Side-chain edits at a nanobody interface with a Thermus DUF6883 protein

The nanobody covered a surface of the target, a DUF6883 domain-containing protein from Thermus, made mostly of β-strands. Valines and aromatic residues lay there among charged and polar side chains. All structures and binding outcomes described here were computed, and none was measured.

Target sequence: MALGFSPEAPEALEEALLRHTEEAEEVARRPGFLGQGLVLVLRGPLRGPRREVLLQSVWYLEEEGAAARLVTAYPWRGR

Starting nanobody: QVQLQESGGGLVQAGGSLRLSCAASGTLDGVVATGWYRQAPGKERELVAGISRGGGTIYADSVKGRFTISRDNAKNTVYLQMNSLKPEDTAVYYCAVEVFDEDNPNKGLYYWGQGTQVTVSS

Here is the predicted structure of the unmutated complex.
């Protein structure tokens, strides 16, 4: 990844994603599958060892307050 | 795009069992959940069972204790084990996936299979 993360040290990416979720703003929130669970969309920086990007990330939670699972993420280029 | 292929339907006597399979292909990285729905003639399509990306399951009250949904991530396949079948379980069973929609994040995208007929005789 151009951000400087190493596949041999996945903890750095995991920590960067955690910080991203702490700094990001919520841009969308909706019920998931048939009103079960929650789909949460965040937008904020993902900081790598070499540089950062603005990331939009999508998470699934079984319920409010549950552990989030990453669904997808991509660099955000909109205004 | 996601393509879904259901299999495992057929004719079975009341009290019998069937296992439905839903094999998924295509772009699967945005899948939020997979579910089984059914539609009997003259009725609305209804949820039967669902399994979320996190592994949580839900069931319609009418099938709890009789049906079990499960997932094999290596095969990208979701199963519905149907035990103690009743004539009222007769329907076309559809597999569906909910996928995150980048263009409309407040709604999911749903992809559907063609359906597989389950007929339970008395």
């Amino acid at each position: 990844m151009a951000l400087g993360f190493s596949p041999e040290a996945p903890e750095a990416l995991e920590e960067a994603l955690l910080r991203h979720t702490e700094e990001a703003e919520e841009v969308a929130r909706r019920p998931g599958f048939l009103g079960q669970g929650l789909v949460l969309v965040l937008r904020g920086p993902l900081r790598g060892p070499r540089r950062e990007v603005l990331l939009q990330s999508v998470w699934y939670l079984e319920e409010e307050g549950a552990a989030a699972r990453l669904v997808t993420a991509y660099p955000w280029r909109g205004r | 795009q996601v393509q879904l292929q259901e299999s495992g339907g057929g004719l079975v006597q009341a009290g019998g069992s069937l296992r439905l399979s839903c094999a998924a292909s295509g772009t699967l990285d945005g899948v939020v959940a997979t579910g089984w729905y059914r539609q009997a003639p003259g009725k609305e399509r209804e949820l039967v069972a669902g399994i979320s990306r996190g592994g949580g399951t839900i069931y319609a009250d009418s099938v709890k204790g009789r049906f079990t949904i499960s997932r094999d991530n290596a095969k990208n396949t979701v199963y519905l084990q149907m035990n103690s079948l009743k004539p009222e379980d007769t329907a076309v069973y559809y597999c569906a996936v909910e996928v995150f929609d980048e263009d409309n994040p407040n709604k999911g995208l749903y992809y559907w299979g063609q359906g597989t007929q389950v007929t339970v005789s008395s």

Residues are numbered sequentially along each chain, without an antibody numbering scheme. Each variant was made from, and compared with, the best design up to that point, called the parent.

(1) The G50T/G55A variant, altered in CDR2, was predicted to be inconsequential. Threonine reached target F33, where glycine had made no stable contact, while alanine lost a marginal contact with target E62. Neither edit was retained.

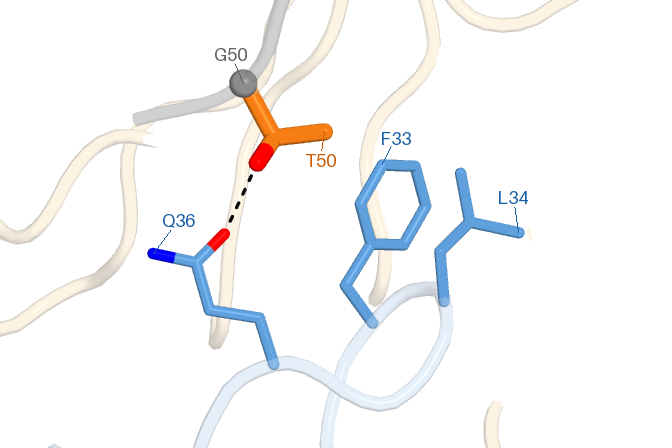
G50T near target F33, L34 and Q36, with old side chains in gray, new ones in orange and target residues in blue. Each close-up shows one of several predicted models, with close polar atoms joined by dashes; the text counts only contacts that most of the models share.

(2) For T34M/R53D, modelled binding was about level with the parent, which was kept. CDR1 position 34 only grazed target F33 with either side chain. In CDR2, R53 had rested on target V71 and hydrogen-bonded to the backbone of L70 and V71, whereas aspartate merely brushed L70. Framework Y37 also left target F33. The tolerance of these losses suggested that arginine had contributed little overall.

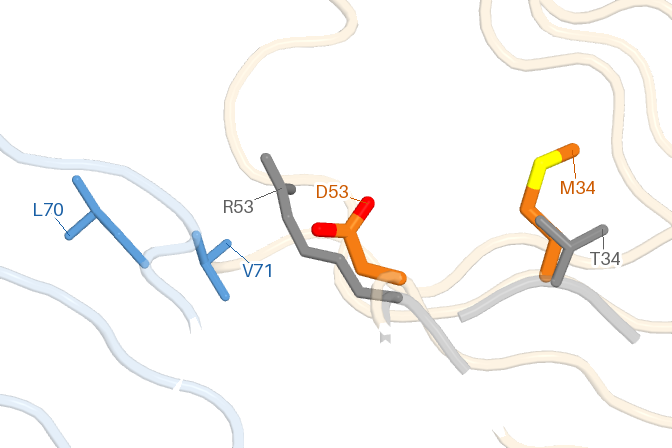
R53D and T34M, with target L70 and V71.

(3) According to the model, F100L/K107S in CDR3 probably lowered affinity. F100 had lain against target V39, V41 and V58, while K107 had scarcely reached target R30. The variant could not be placed reliably and was discarded. Loss of the ring was the likelier cause, although the pair did not isolate it.

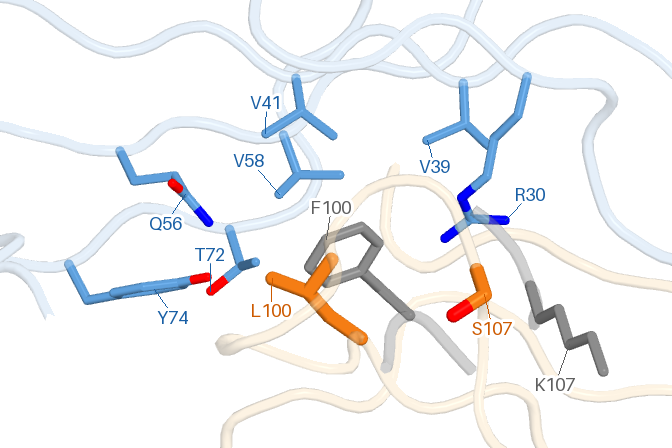
F100L and K107S, with target R30, V39, V41, V58 and neighbouring residues.

(4) The verdict on R53I was a large predicted benefit. Isoleucine gave up arginine's hydrogen bonds to the target backbone, kept the contact with V71 and added contacts with target Y60 and R69. A compact hydrophobic group plausibly suited the ring, valine and arginine stem there better than a flexible charge that was costly to desolvate. This variant became the parent.

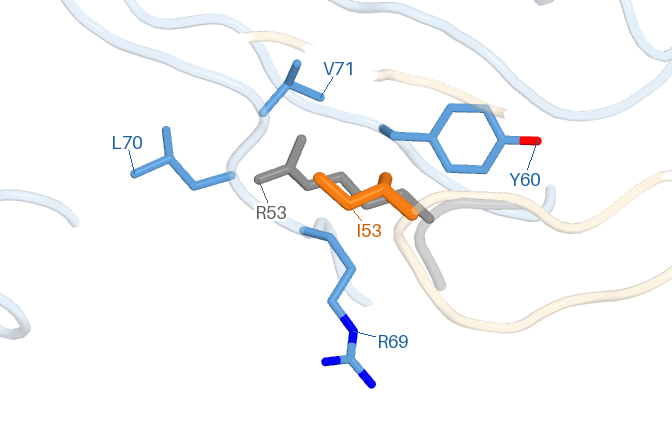
R53I beside target Y60, R69, L70 and V71.

(5) Predicted binding of V32M/E98M fell below that of the parent, and the pair was dropped. In CDR1, methionine exchanged valine's contact with target Y60 for F33, V39 and V71. In CDR3, M98 lay against target F33 and L34 but lacked glutamate's salt bridge to R30 and hydrogen bond to the F33 backbone. Binder N106 gained a backbone hydrogen bond to target R30, while binder Y37, L47 and F100 lost target F33, L34 and V39, respectively. The new contacts apparently failed to compensate.

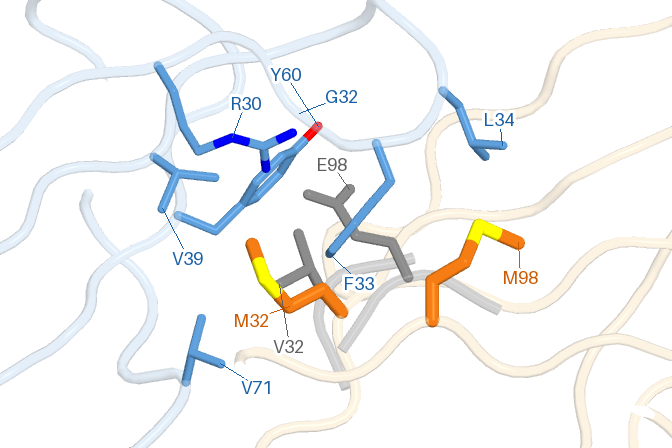
E98M and V32M, with target R30, F33, L34, V39, Y60 and V71.

(6) A33Q/G54S probably raised affinity, in the model's estimate. CDR1 A33 had simply rested on target F33 and L34. Glutamine extended to target G32 and Y60, and hydrogen-bonded to Y60 and the backbone of F33, L34 and Q36, as suits an amide that can both donate and accept. In CDR2, serine settled against target Y60 and E62, where glycine had only skimmed E62 and R69. Both edits were carried forward, their separate shares unknown.

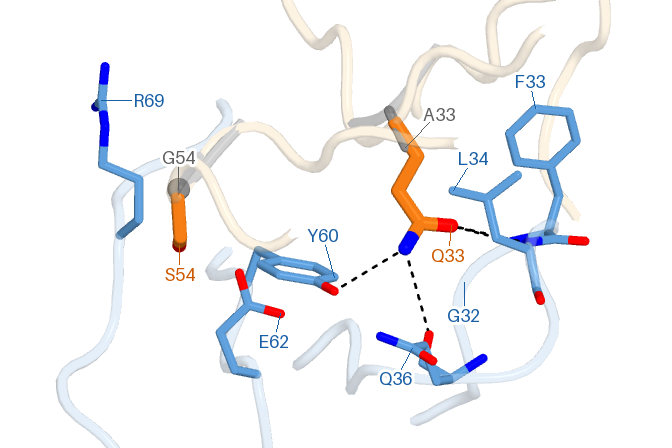
A33Q and G54S, with target G32, F33, L34, Q36, Y60, E62 and R69.

(7) K107R was judged inconsequential for predicted binding. Both positively charged side chains made only glancing contact with target R30, consistent with a peripheral position. Lysine was kept.

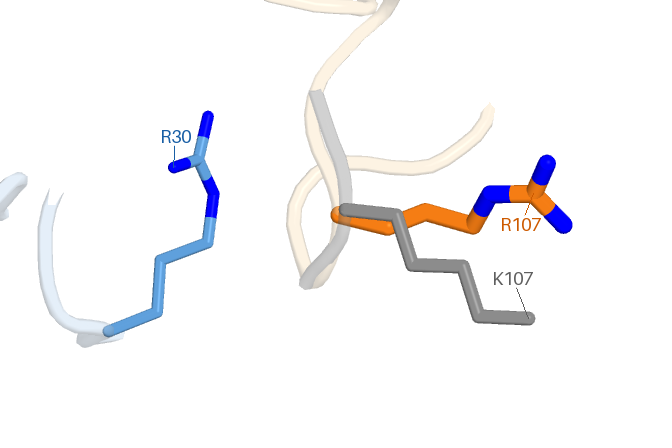
K107R near target R30.

(8) For F100R/E102V, the computed result was a loss relative to the parent. Arginine met target V58 and T72 but left V39 and V41, a nonpolar patch presumably ill suited to a charge. Valine preserved glutamate's contact with target Y74. Binder P105 gained target V41 but lost its backbone hydrogen bond to R30. The pair was rejected.

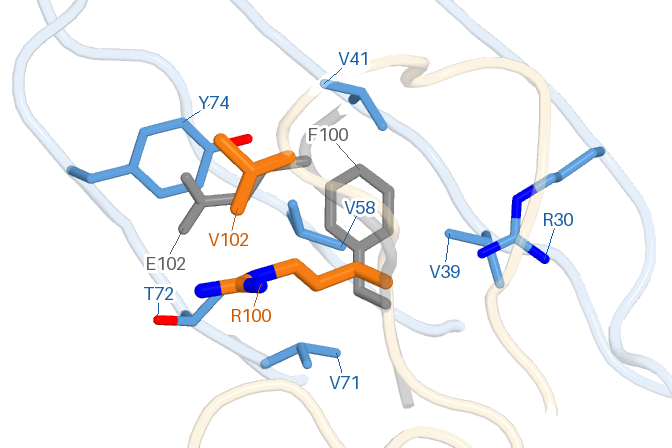
F100R and E102V, with target V39, V41, V58, T72 and Y74 among the residues drawn.

(9) By the model's account, V32D/I53N probably lowered affinity sharply. Both original side chains had pressed against target Y60, and I53 also against R69 and V71. Their polar replacements may have disrupted this hydrophobic packing, but no dependable pose emerged to show how. The parent stood.

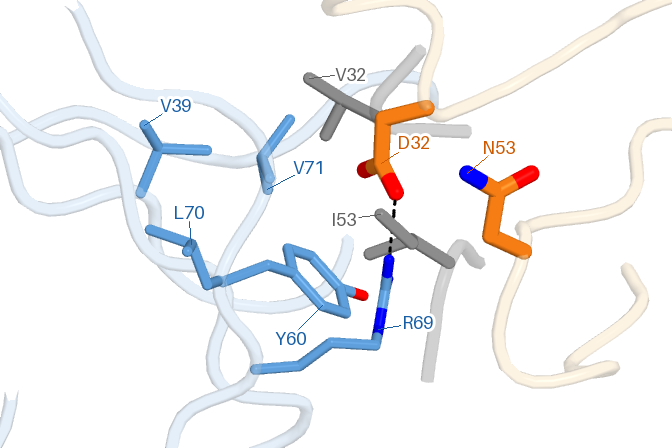
I53N and V32D, with target V39, Y60, R69, L70 and V71.

(10) I53L was assessed as detrimental to predicted binding and was not adopted. Leucine reached the same target residues, Y60, R69 and V71, and even showed a backbone hydrogen bond to R69. The contacts did not explain the loss, though isoleucine's β-branched shape may have fitted better.

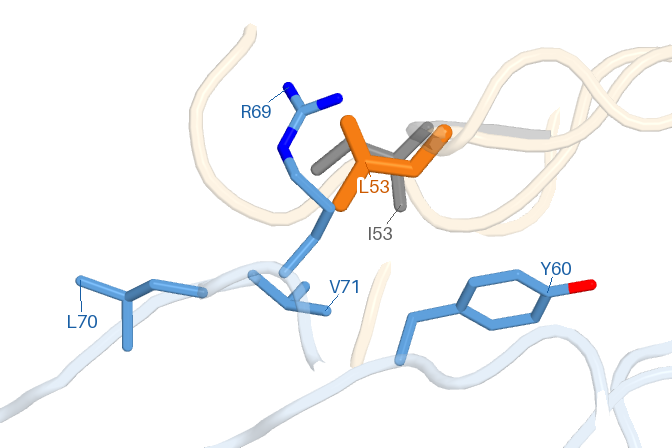
I53L beside target Y60, R69, L70 and V71.

(11) Modelled binding of the CDR3 variant A96K roughly matched that of the parent. Lysine lay against target F33 as alanine had, and binder V32 gained a contact with target V39. The position apparently had room for a longer chain without profiting from it, and alanine stayed.

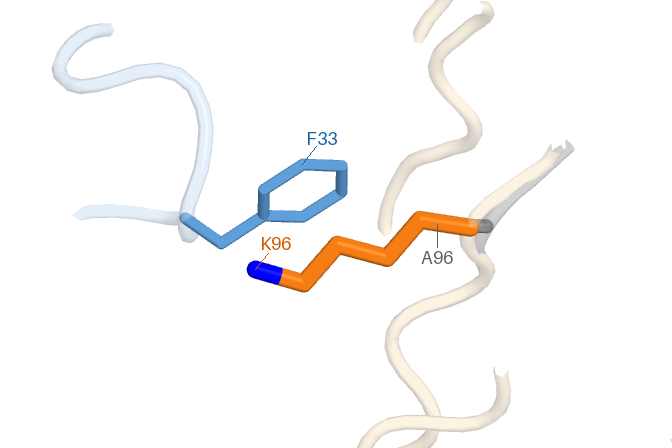
A96K next to target F33.

(12) Alone, F100L probably reduced affinity greatly, according to the model. Leucine touched target V58 and Y74 but lost V39 and V41, and a new contact between binder P105 and target V41 did not make up for it. Hydrophobicity thus seemed insufficient without a ring broad enough to span the valines. Phenylalanine was retained.

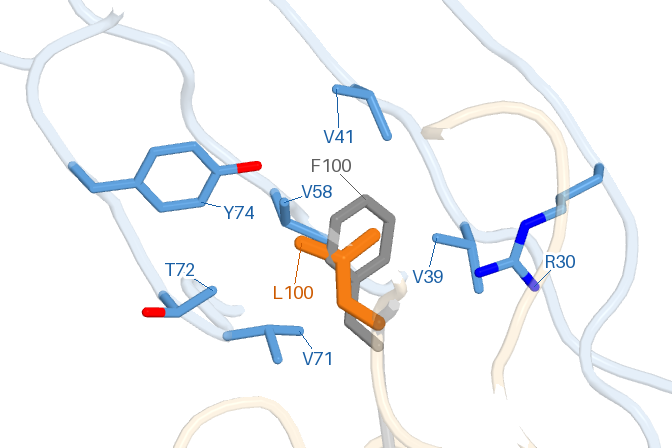
F100L, with target V39, V41, V58, Y74 and neighbouring residues.

(13) The prediction for S52R/E98P was strongly detrimental. CDR2 S52 had rested on target Y60 and hydrogen-bonded to E62, while E98 had engaged target R30 and F33. Arginine might have crowded the first site, and proline could not form the salt bridge at the second. With no trustworthy pose, the causes could not be separated, and both edits were discarded.

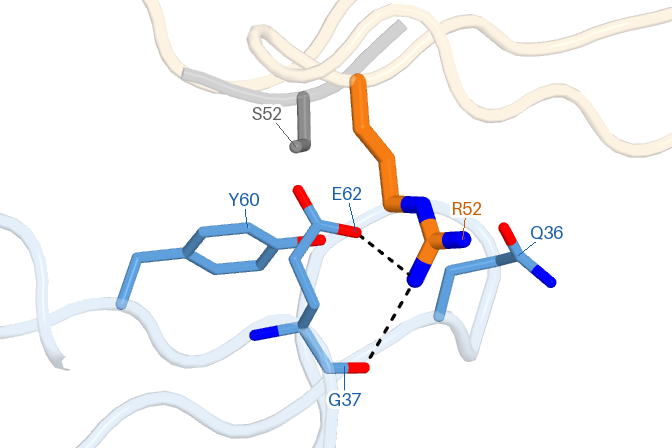
S52R near target Q36, G37, Y60 and E62.

(14) For G35H/P105I, predicted binding showed a gain over the parent. In CDR1, histidine lay against target L34, where glycine had hardly reached F33 or L34. In CDR3, isoleucine met target A28 in place of proline's backbone hydrogen bond to R30. Binder Q33 lost its contacts with target G32 and L34, including the L34 hydrogen bond. Added packing may have outweighed these losses, though neither edit was tested alone. The pair entered the parent.

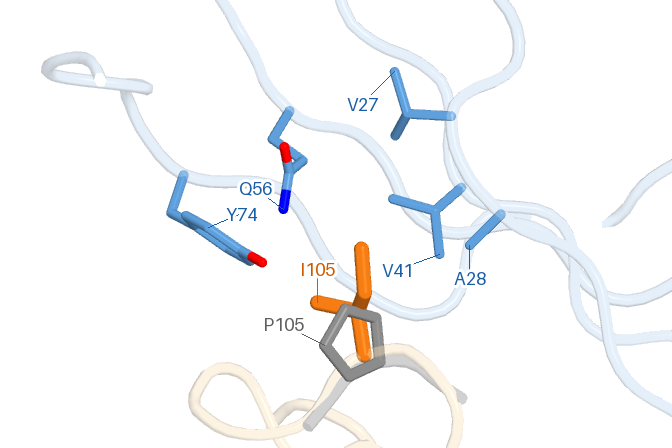
P105I near target V27, A28, V41, Q56 and Y74.

(15) The model indicated that H35T probably weakened binding. Threonine still touched target L34, but binder E98 lost contact with target G32. The larger imidazole ring may have filled this space better, and histidine remained.

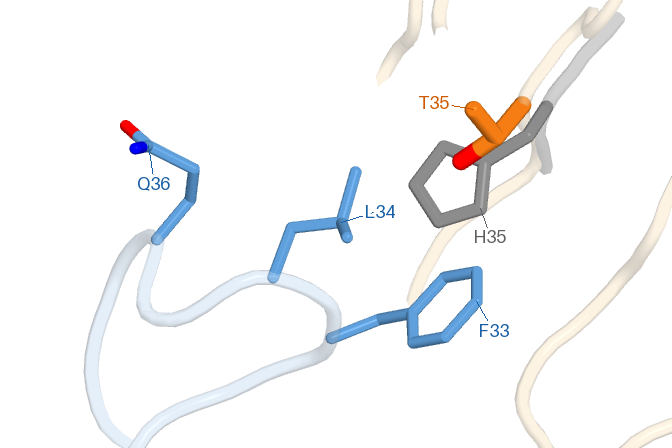
H35T beside target F33, L34 and Q36.

(16) I53G was rated highly detrimental to predicted affinity and was rejected. Glycine kept none of the contacts with target Y60, R69 and V71, including the backbone hydrogen bond to R69 seen in this parent. Binder Q33 shifted from the target F33 backbone to Q36 and Y60, binder H35 moved from target L34 to Q36, and framework L47 lost L34. Removing one side chain therefore appeared to unsettle the wider interface.

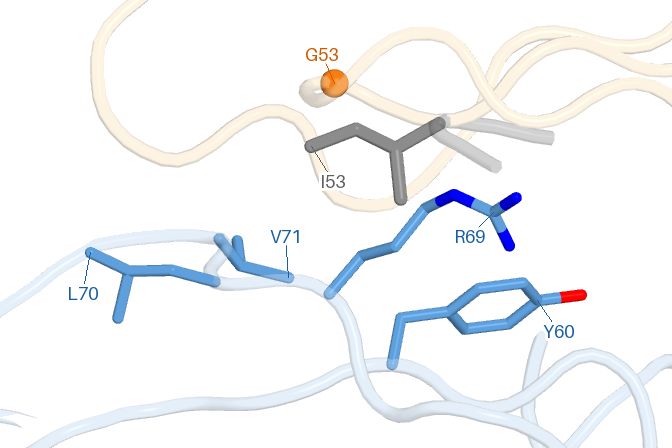
I53G, with target Y60, R69, L70 and V71.

The best design was variant 14, carrying A33Q/G35H/R53I/G54S/P105I. It was predicted to bind far better than the starting nanobody, with a confidently modelled interface.

Final nanobody: QVQLQESGGGLVQAGGSLRLSCAASGTLDGVVQTHWYRQAPGKERELVAGISISGGTIYADSVKGRFTISRDNAKNTVYLQMNSLKPEDTAVYYCAVEVFDEDNINKGLYYWGQGTQVTVSS

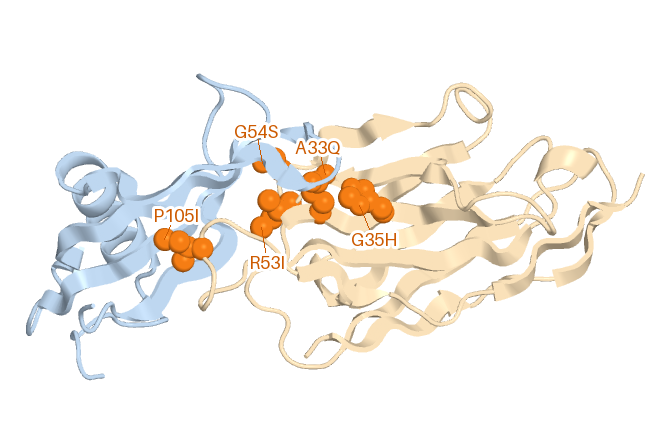
The final complex, with the target in pale blue, the binder in pale orange and side chains that differ from the start as orange spheres.

Overall, the predictions favored two closely fitted hydrophobic residues on the binder: isoleucine at 53 against target Y60, R69 and V71, and phenylalanine at 100 across target V39, V41, V58 and Y74. Around these, they favored histidine at 35 against target L34 and, with evidence only from paired edits, glutamine at 33 for the target F33 backbone, serines at 52 and 54 beside Y60 and E62, glutamate at 98 opposite R30, valine at 32 on Y60 and isoleucine at 105 on A28. The edits tried at binder positions 34, 50, 55, 96 and 107 brought no evident benefit. The predictions argued against charged or smaller side chains at 53 and 100, against leucine at either despite its hydrophobicity, and, less certainly, against giving up the salt bridge to target R30.